# Substitutions in a minibinder against a UbiC transcription regulator-associated domain

The target is the UbiC transcription regulator-associated domain-containing protein from Falsochrobactrum shanghaiense.

Target sequence: MQRLGVDSRSRVIQSGVEPATSDVAAKLEIREGMPVLRHTALILGDDVPFLLTTRYFPLDLIPDFENRLLRGGSFTALLREEGLGPLQRASTVVGARMPQDEESGLLSCPHNAPLLAVSALGRLPGGRAVEWQHAVMNSLLIRLSFTS

Starting binder sequence: GIQITVTVERLSEEWARLSVRVKFTDAEMEALRKGEPLPDDPLEGDDPSIEVEIPFPRRAPAEAANIARQILEMFFPPLIDQINAQVEAELAKL

Backbone model:
């Protein structure tokens, strides 16, 4: 059974294995230089870019991971297929920053418009860090509200 | 109880706004963070909520749902199937 749907509107900007920098290694709780998959995608609505998201994954978690992700698989679905349990968000951080030139081009946003920046660490049950995600979004489009 | 509220508001001939609000008690937030069963606590008017508002082209409702999923999964992965179902149902009224 196959479902076509909403995730077909992503454009992969970059995908590849690289050694973890010190920052990525700290987030994923691995040694610097360990191999990680870095995956960057632009998320669009009717050709309007809304979100540019980069995710980092350790490589020893899911067989054939990069290919399965590139074929449109979601990380949450792939974890489920492997019986690894639901992804848990250990932390989610929201901030703002100015776009780099490449980000402004990809998001079609002005250089002088701040981006909403969201970073999220994902863990498996049992505590292992398995995804670090940094997403930036056009603040002229997306709005986040917090009420308490 | 967790409350997910989805609304779609027409802005113009070409644009609409999708809004998704998740309201929860502190105990529910703690359970979500730990991946534990949700308590069945009653909601109160001052319980916290998080809301995402996404303007989208009216001809692209499936893409709006994808944008909402990408953002909300960064906050509430255990709720994402329930959120997606409510978003799809509300967008179908468009």
């Amino acid at each position: 059974m196959q479902r076509l749907g909403v995730d077909s509107r992503s454009r992969v900007i970059q995908s590849g294995v690289e050694p973890a920098t010190s920052d990525v290694a700290a987030k994923l709780e691995i040694r610097e230089g360990m191999p990680v998959l870095r995956h960057t995608a632009l998320i669009l609505g009717d050709d309007v870019p809304f979100l540019l998201t980069t995710r980092y994954f350790p490589l020893d978690l899911i067989p054939d991971f990069e290919n399965r992700l590139l074929r449109g698989g979601s990380f949450t679905a792939l974890l489920r297929e492997e019986g690894l349990g639901p992804l848990q968000r250990a932390s989610t951080v929201v901030g703002a920053r100015m776009p780099q030139d490449e980000e402004s081009g990809l998001l079609s946003c002005p250089h002088n418009a701040p981006l909403l920046a969201v970073s999220a660490l994902g863990r498996l049950p049992g505590g292992r860090a398995v995804e670090w995600q940094h997403a930036v979004m056009n603040s002229l489009l997306i709005r986040l509200s917090f009420t308490s | 109880g967790i409350q997910i509220t989805v609304t779609v508001e027409r802005l113009s001939e070409e644009w609409a706004r999708l809004s998704v609000r998740v309201k929860f008690t502190d105990a529910e937030m703690e359970a979500l963070r730990k991946g534990e069963p949700l308590p069945d606590d009653p909601l109160e008017g001052d319980d916290p909520s998080i809301e995402v508002e996404i303007p989208f082209p009216r001809r692209a409702p499936a893409e709006a749902a994808n944008i909402a999923r990408q953002i909300l999964e960064m906050f509430f992965p255990p709720l994402i199937d329930q959120i997606n179902a409510q978003v799809e149902a509300e967008l179908a009224k468009l």

Nothing here is measured in the laboratory: all structures and effects on binding are computed predictions.

## 1. Binder position 70

The first variant changes Q to D at position 70, in helix 2, where glutamine rests against target I43 and L51. The modelled interaction gets weaker, so the starting design remains the running best. Aspartate hardly reaches either residue, and binder M74 loses contact with target S119. A shorter, charged side chain probably suits this hydrophobic patch poorly.

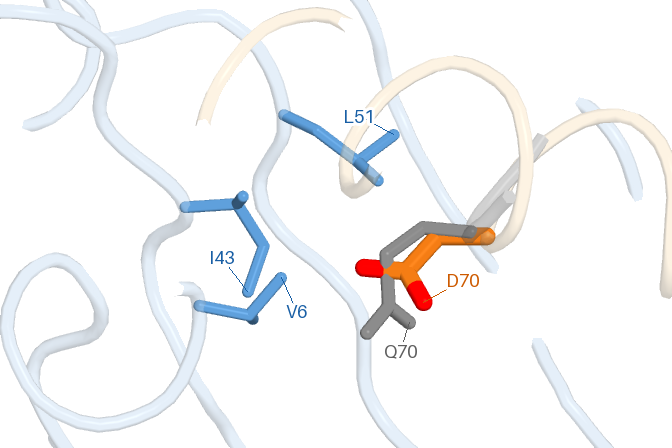
Q to D at position 70, with the old side chain gray, the new one orange and target V6, I43 and L51 blue. These views use one predicted model apiece and draw its polar contacts as dashes; the text follows the consensus of the predictions, so the two can differ.

## 2. Binder position 63

The substitution E to L at position 63 replaces a helix 2 glutamate lying against target R9 and G45. This variant is predicted to bind worse and is dropped. Leucine meets target G45 and F50, while binder I54 loses target F50 and binder P57 loses target D46. The new contact may come at the expense of neighboring packing.

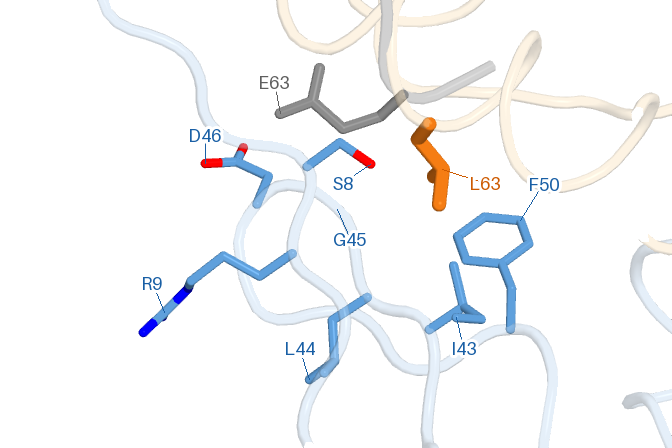
E to L at position 63, with target R9, G45, D46 and F50 among the residues shown.

## 3. Binder position 59

With R to Y at position 59, the binder gives up a loop arginine that contacts target D46 and forms a salt bridge with it. The modelled interaction gets far weaker, and arginine stays. The variant cannot be placed reliably on the target, so its contacts are unknown. A rigid aromatic ring may be hard to accommodate here.

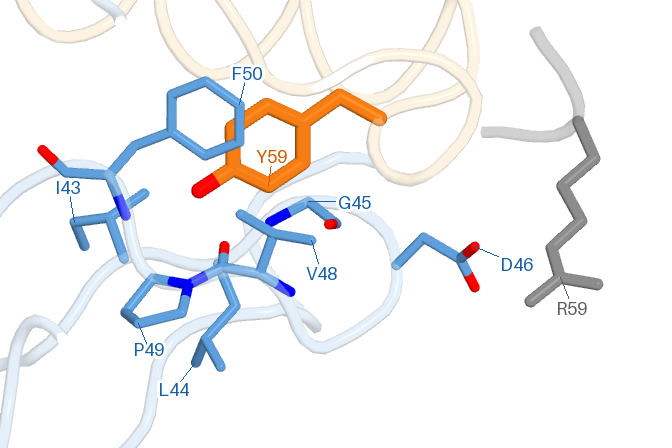
R to Y at position 59, overlaid on the earlier design's pose, near target residues including G45, D46 and V48.

## 4. Binder position 59

The same partner of target D46 is replaced by R to T at position 59. Predicted binding is about the same, and the running best stands. Threonine only grazes target D46, suggesting that the salt bridge is dispensable and that its loss alone does not explain the tyrosine result.

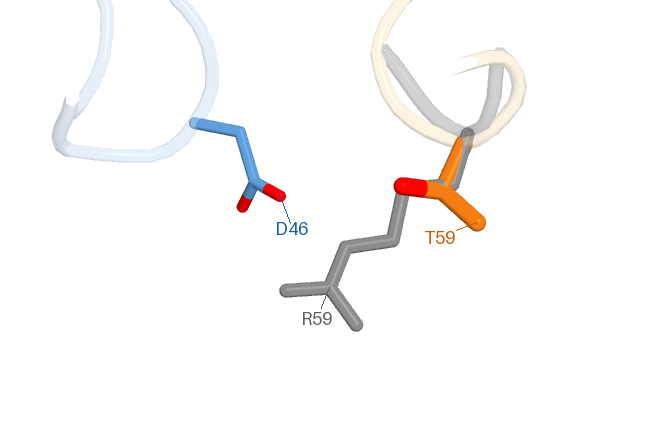
R to T at position 59, beside target D46.

## 5. Binder position 35

The substitution G to N at position 35 adds a side chain to a loop residue in marginal contact with target Q88. The variant is predicted to bind worse and is set aside. Asparagine's contact is equally marginal, so the contacts offer no explanation. The loop may need a backbone shape that glycine adopts more easily.

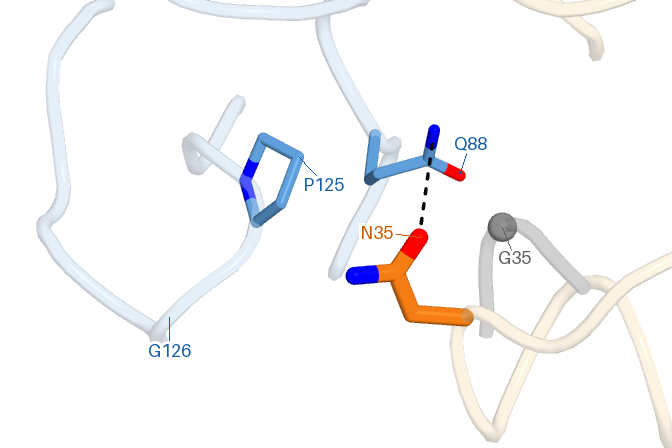
G to N at position 35, with target Q88, P125 and G126.

## 6. Binder position 53

This variant carries E to A at position 53, in strand 3. Glutamate engages target R143 through a backbone hydrogen bond, packing and a salt bridge. The modelled interaction is essentially unchanged, and glutamate is retained. Alanine loses the salt bridge but keeps the backbone bond and packing, which appear to matter more than the charge.

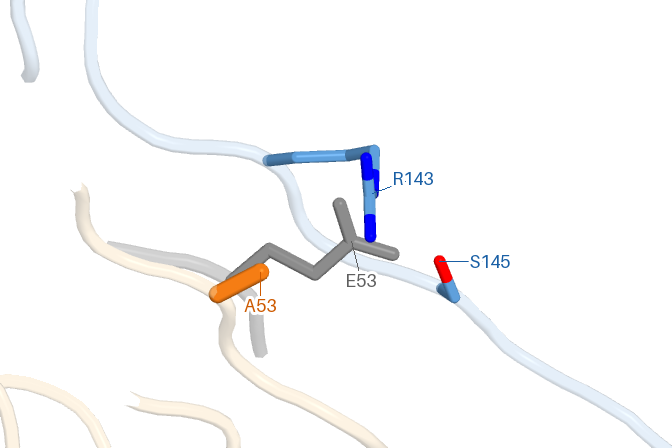
E to A at position 53, with target R143 and S145.

## 7. Binder position 71

In helix 2, I to Y at position 71 replaces an isoleucine nestled against target M137 and I142. The variant is predicted to bind far worse and is discarded. No dependable bound arrangement emerges. Tyrosine's larger ring and polar hydroxyl plausibly fit badly in a hydrophobic space that accommodates isoleucine.

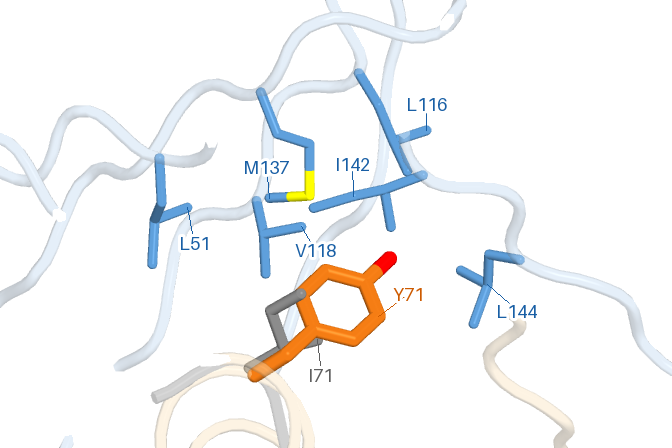
I to Y at position 71, with target L51, L116, V118, M137, I142 and L144.

## 8. Binder position 59

The substitution R to K at position 59 exchanges the arginine paired with target D46 for another positive residue. Predicted binding holds level, leaving the running best in place. Lysine preserves the packing and salt bridge, and binder E63 gains a hydrogen bond to the backbone of target D46. Like threonine, lysine seems to fit where tyrosine does not.

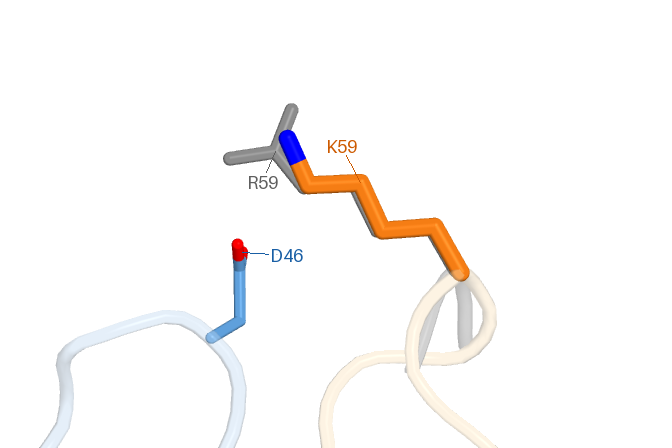
R to K at position 59, beside target D46.

## 9. Binder position 49

In strand 3, S to T at position 49 alters a residue whose backbone hydrogen-bonds to that of target T147. The modelled interaction shows little change, and serine stays. Threonine keeps the bond, although binder P48 loses contact with target S148. Backbone pairing probably depends little on the added methyl group.

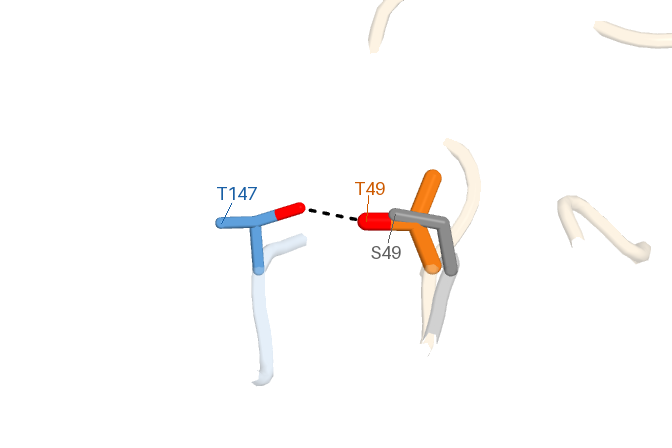
S to T at position 49, beside target T147.

## 10. Binder position 35

With G to L at position 35, a hydrophobic residue replaces the loop glycine that skims target Q88. The modelled interaction gets weaker, so glycine is kept. Leucine finds no lasting contact; binder E63 gains a hydrogen bond to the target D46 backbone, and binder P48 loses target S148. Since polar and hydrophobic replacements both fare worse, glycine's conformational freedom may be what matters.

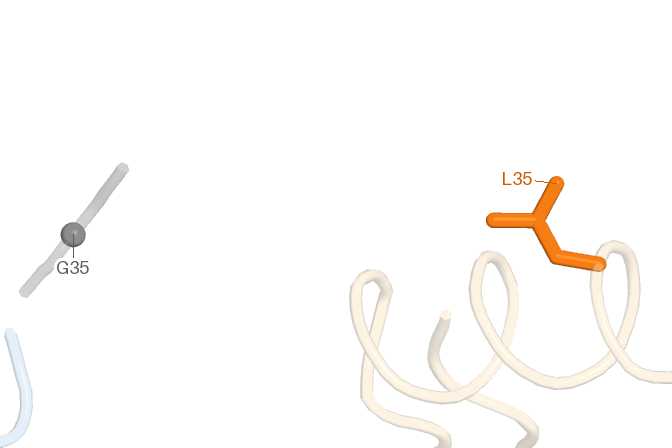
G to L at position 35, with the old binder overlaid on the new pose and no target residue close enough to draw.

## 11. Binder position 77

The substitution P to W at position 77 replaces a helix 3 proline seated against target L87 and R89. This variant is predicted to bind worse and is not kept. Tryptophan touches those residues and also target Q88, but binder M74 loses target S119. Its bulk, or the loss of proline's rigidity, may shift the neighboring end of helix 2.

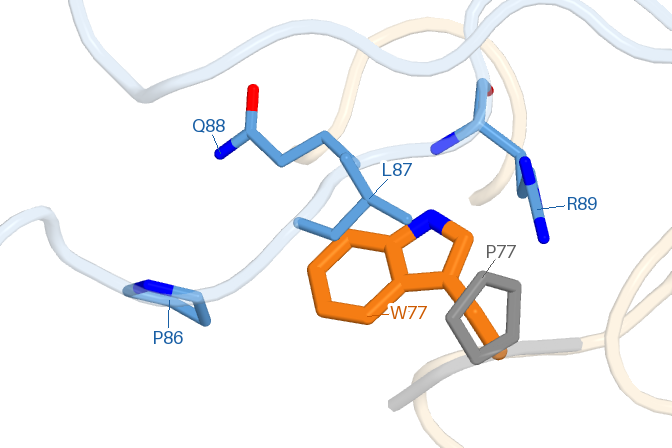
P to W at position 77, with target P86, L87, Q88 and R89.

## 12. Binder position 48

Just before strand 3, P to G at position 48 removes a loop proline that leans on target S148. Predicted binding is much as before, and proline remains. Glycine only brushes target T147 and S148, suggesting that packing at this end of the target chain contributes little.

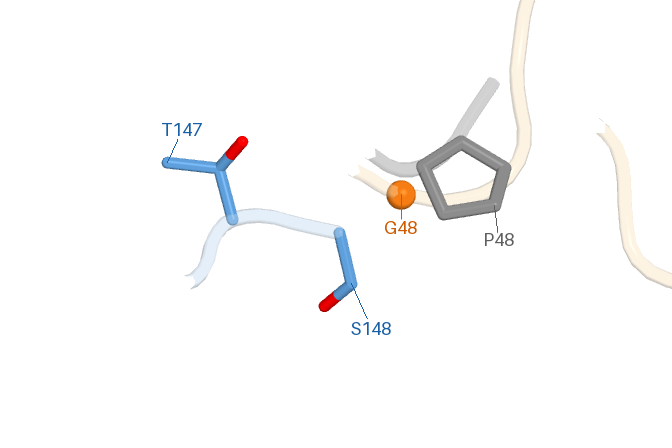
P to G at position 48, with target T147 and S148.

## 13. Binder position 78

In helix 3, P to G at position 78 replaces a proline that scarcely reaches target L87. The modelled interaction stays comparable, and the running best is unchanged. Glycine makes no persistent target contact, so the proline's glancing one is probably unimportant.

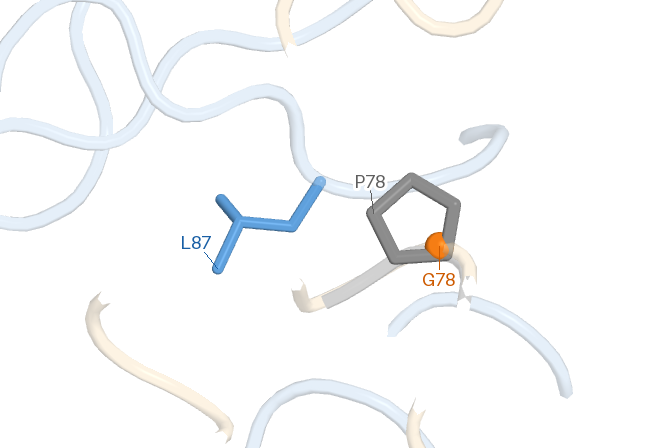
P to G at position 78, near target L87.

## 14. Binder position 15

The substitution W to V at position 15 shrinks a strand 2 residue in light contact with target V48 and F50. The modelled interaction gets weaker, and tryptophan is retained. Valine has no stable contact with the target. So faint a lost contact hardly explains the result; the large ring may also support the binder's own fold.

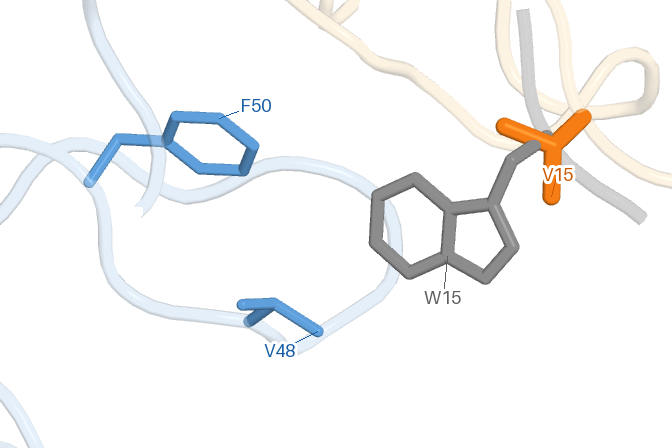
W to V at position 15, with target V48 and F50.

## 15. Binder position 45

This variant has G to D at position 45, a binder loop site with no sustained target contact. It is predicted to bind better and becomes the running best. Aspartate also makes no sustained contact. Elsewhere, binder S49 gains a hydrogen bond to target T147, binder E63 bonds to the target D46 backbone, and binder P48 loses target S148. The latter two changes also occur in variant 10, so they are unlikely to explain the gain. An indirect effect on the loop leading into strand 3 is possible.

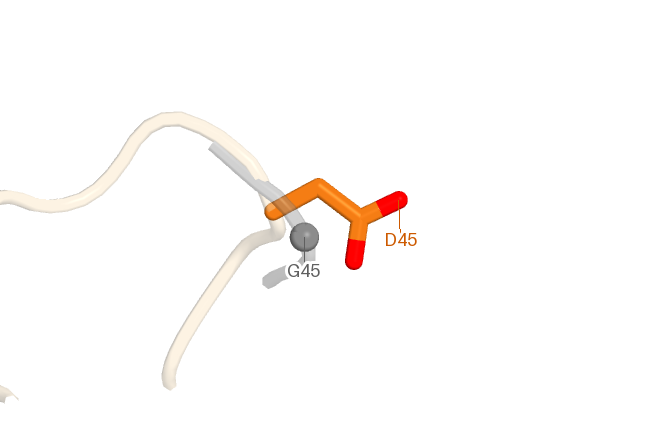
G to D at position 45 of the binder, with no target residue close enough to draw.

## 16. Binder position 55

On the design carrying binder D45, P to L at position 55 replaces a strand 3 proline lying against target L141. The modelled interaction gets stronger, and the substitution is carried forward. Leucine keeps that packing and adds a backbone hydrogen bond with target L141. Proline lacks an amide hydrogen, so replacing it probably lets the strand pairing extend.

Binder P57, A60 and E63 also gain contacts with target F50, G45 and L44, respectively. Binder E63 loses its bond to the target D46 backbone, and binder Q70 loses target L51.

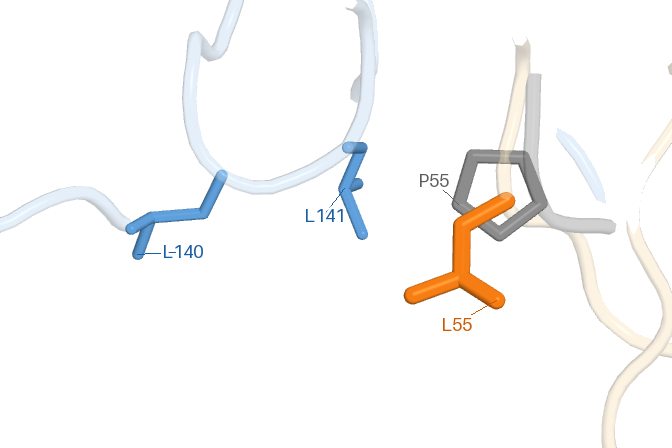
P to L at position 55, with target L140 and L141.

## 17. Binder position 69

With binder D45 and L55 in place, R to E at position 69 reverses the charge of a helix 2 residue that just reaches target S74. The variant is predicted to bind better and takes over as the running best. Glutamate has no consistent target contact, leaving the gain unexplained by contacts. Longer-range electrostatics or an effect on the helix may contribute.

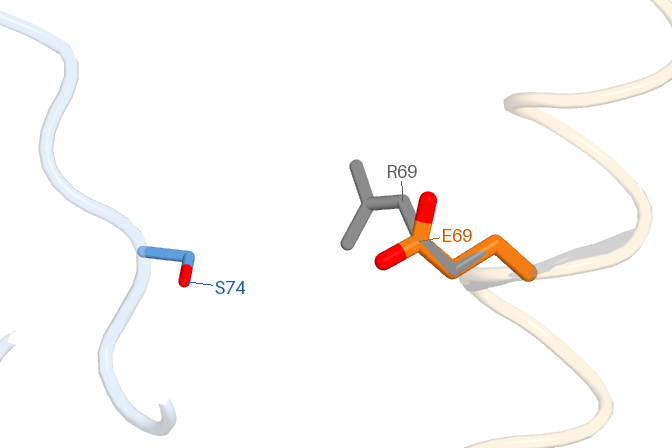
R to E at position 69, near target S74.

## 18. Binder position 34

In helix 1, K to R at position 34 replaces a lysine that, in the running best, only brushes target Q88. The modelled interaction is about as strong as before, and lysine stays. Arginine makes the same faint contact, consistent with a peripheral site that accepts either positive side chain.

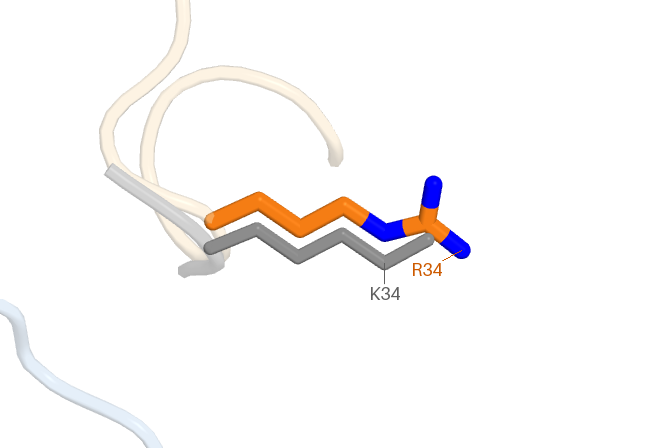
K to R at position 34, with no target residue close enough to draw.

## The final design and what the target favors

The overall best design combines G to D at position 45, P to L at position 55 and R to E at position 69. It is predicted to bind far better than the starting design, and its interface is modelled with confidence.

Final binder sequence: GIQITVTVERLSEEWARLSVRVKFTDAEMEALRKGEPLPDDPLEDDDPSIEVEILFPRRAPAEAANIAEQILEMFFPPLIDQINAQVEAELAKL

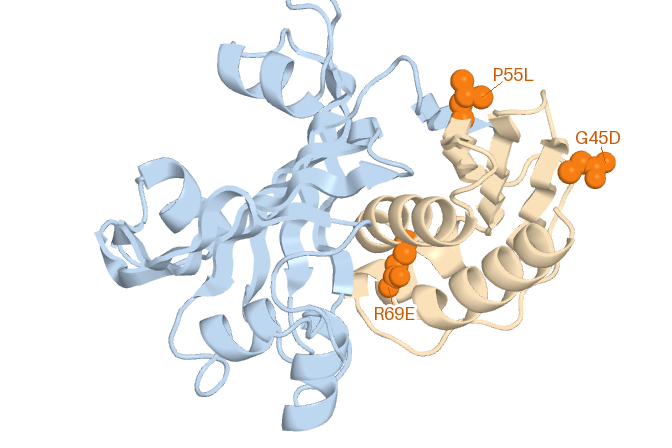
The final complex, with the target pale blue, the binder pale orange and side chains that differ from the start as orange spheres.

The predictions favor a strand whose backbone pairs with the target: binder S49, E51, E53 and L55 bond to target T147, S145, R143 and L141, respectively. Position 49 tolerates threonine and position 53 alanine, while position 55 favors leucine over proline. Between them, hydrophobic binder I50, V52 and I54 cover target F146, L144 and F50.

Helix 2 supplies the other main surface. Binder I67 meets target F50, I71 fits against target M137 and I142, and M74 and F75 cover the sheet around target V118. Binder E73 hydrogen-bonds to target T76, and nearby binder D81 forms a salt bridge with target R80. Of these binder positions, only 71 is varied, and it strongly favors isoleucine over tyrosine. Around this core, the predictions favor the long polar side chains of binder E63 and Q70, along with W15, G35 and P77, and acidic residues at positions 45 and 69 outside direct contact.

The salt bridges from binder positions 53 and 59 each appear dispensable. The predictions chiefly disfavor large aromatic replacements at binder positions 59, 71 and 77, and also argue against leucine at 63, aspartate at 70, a small residue at 15 and an added side chain at 35.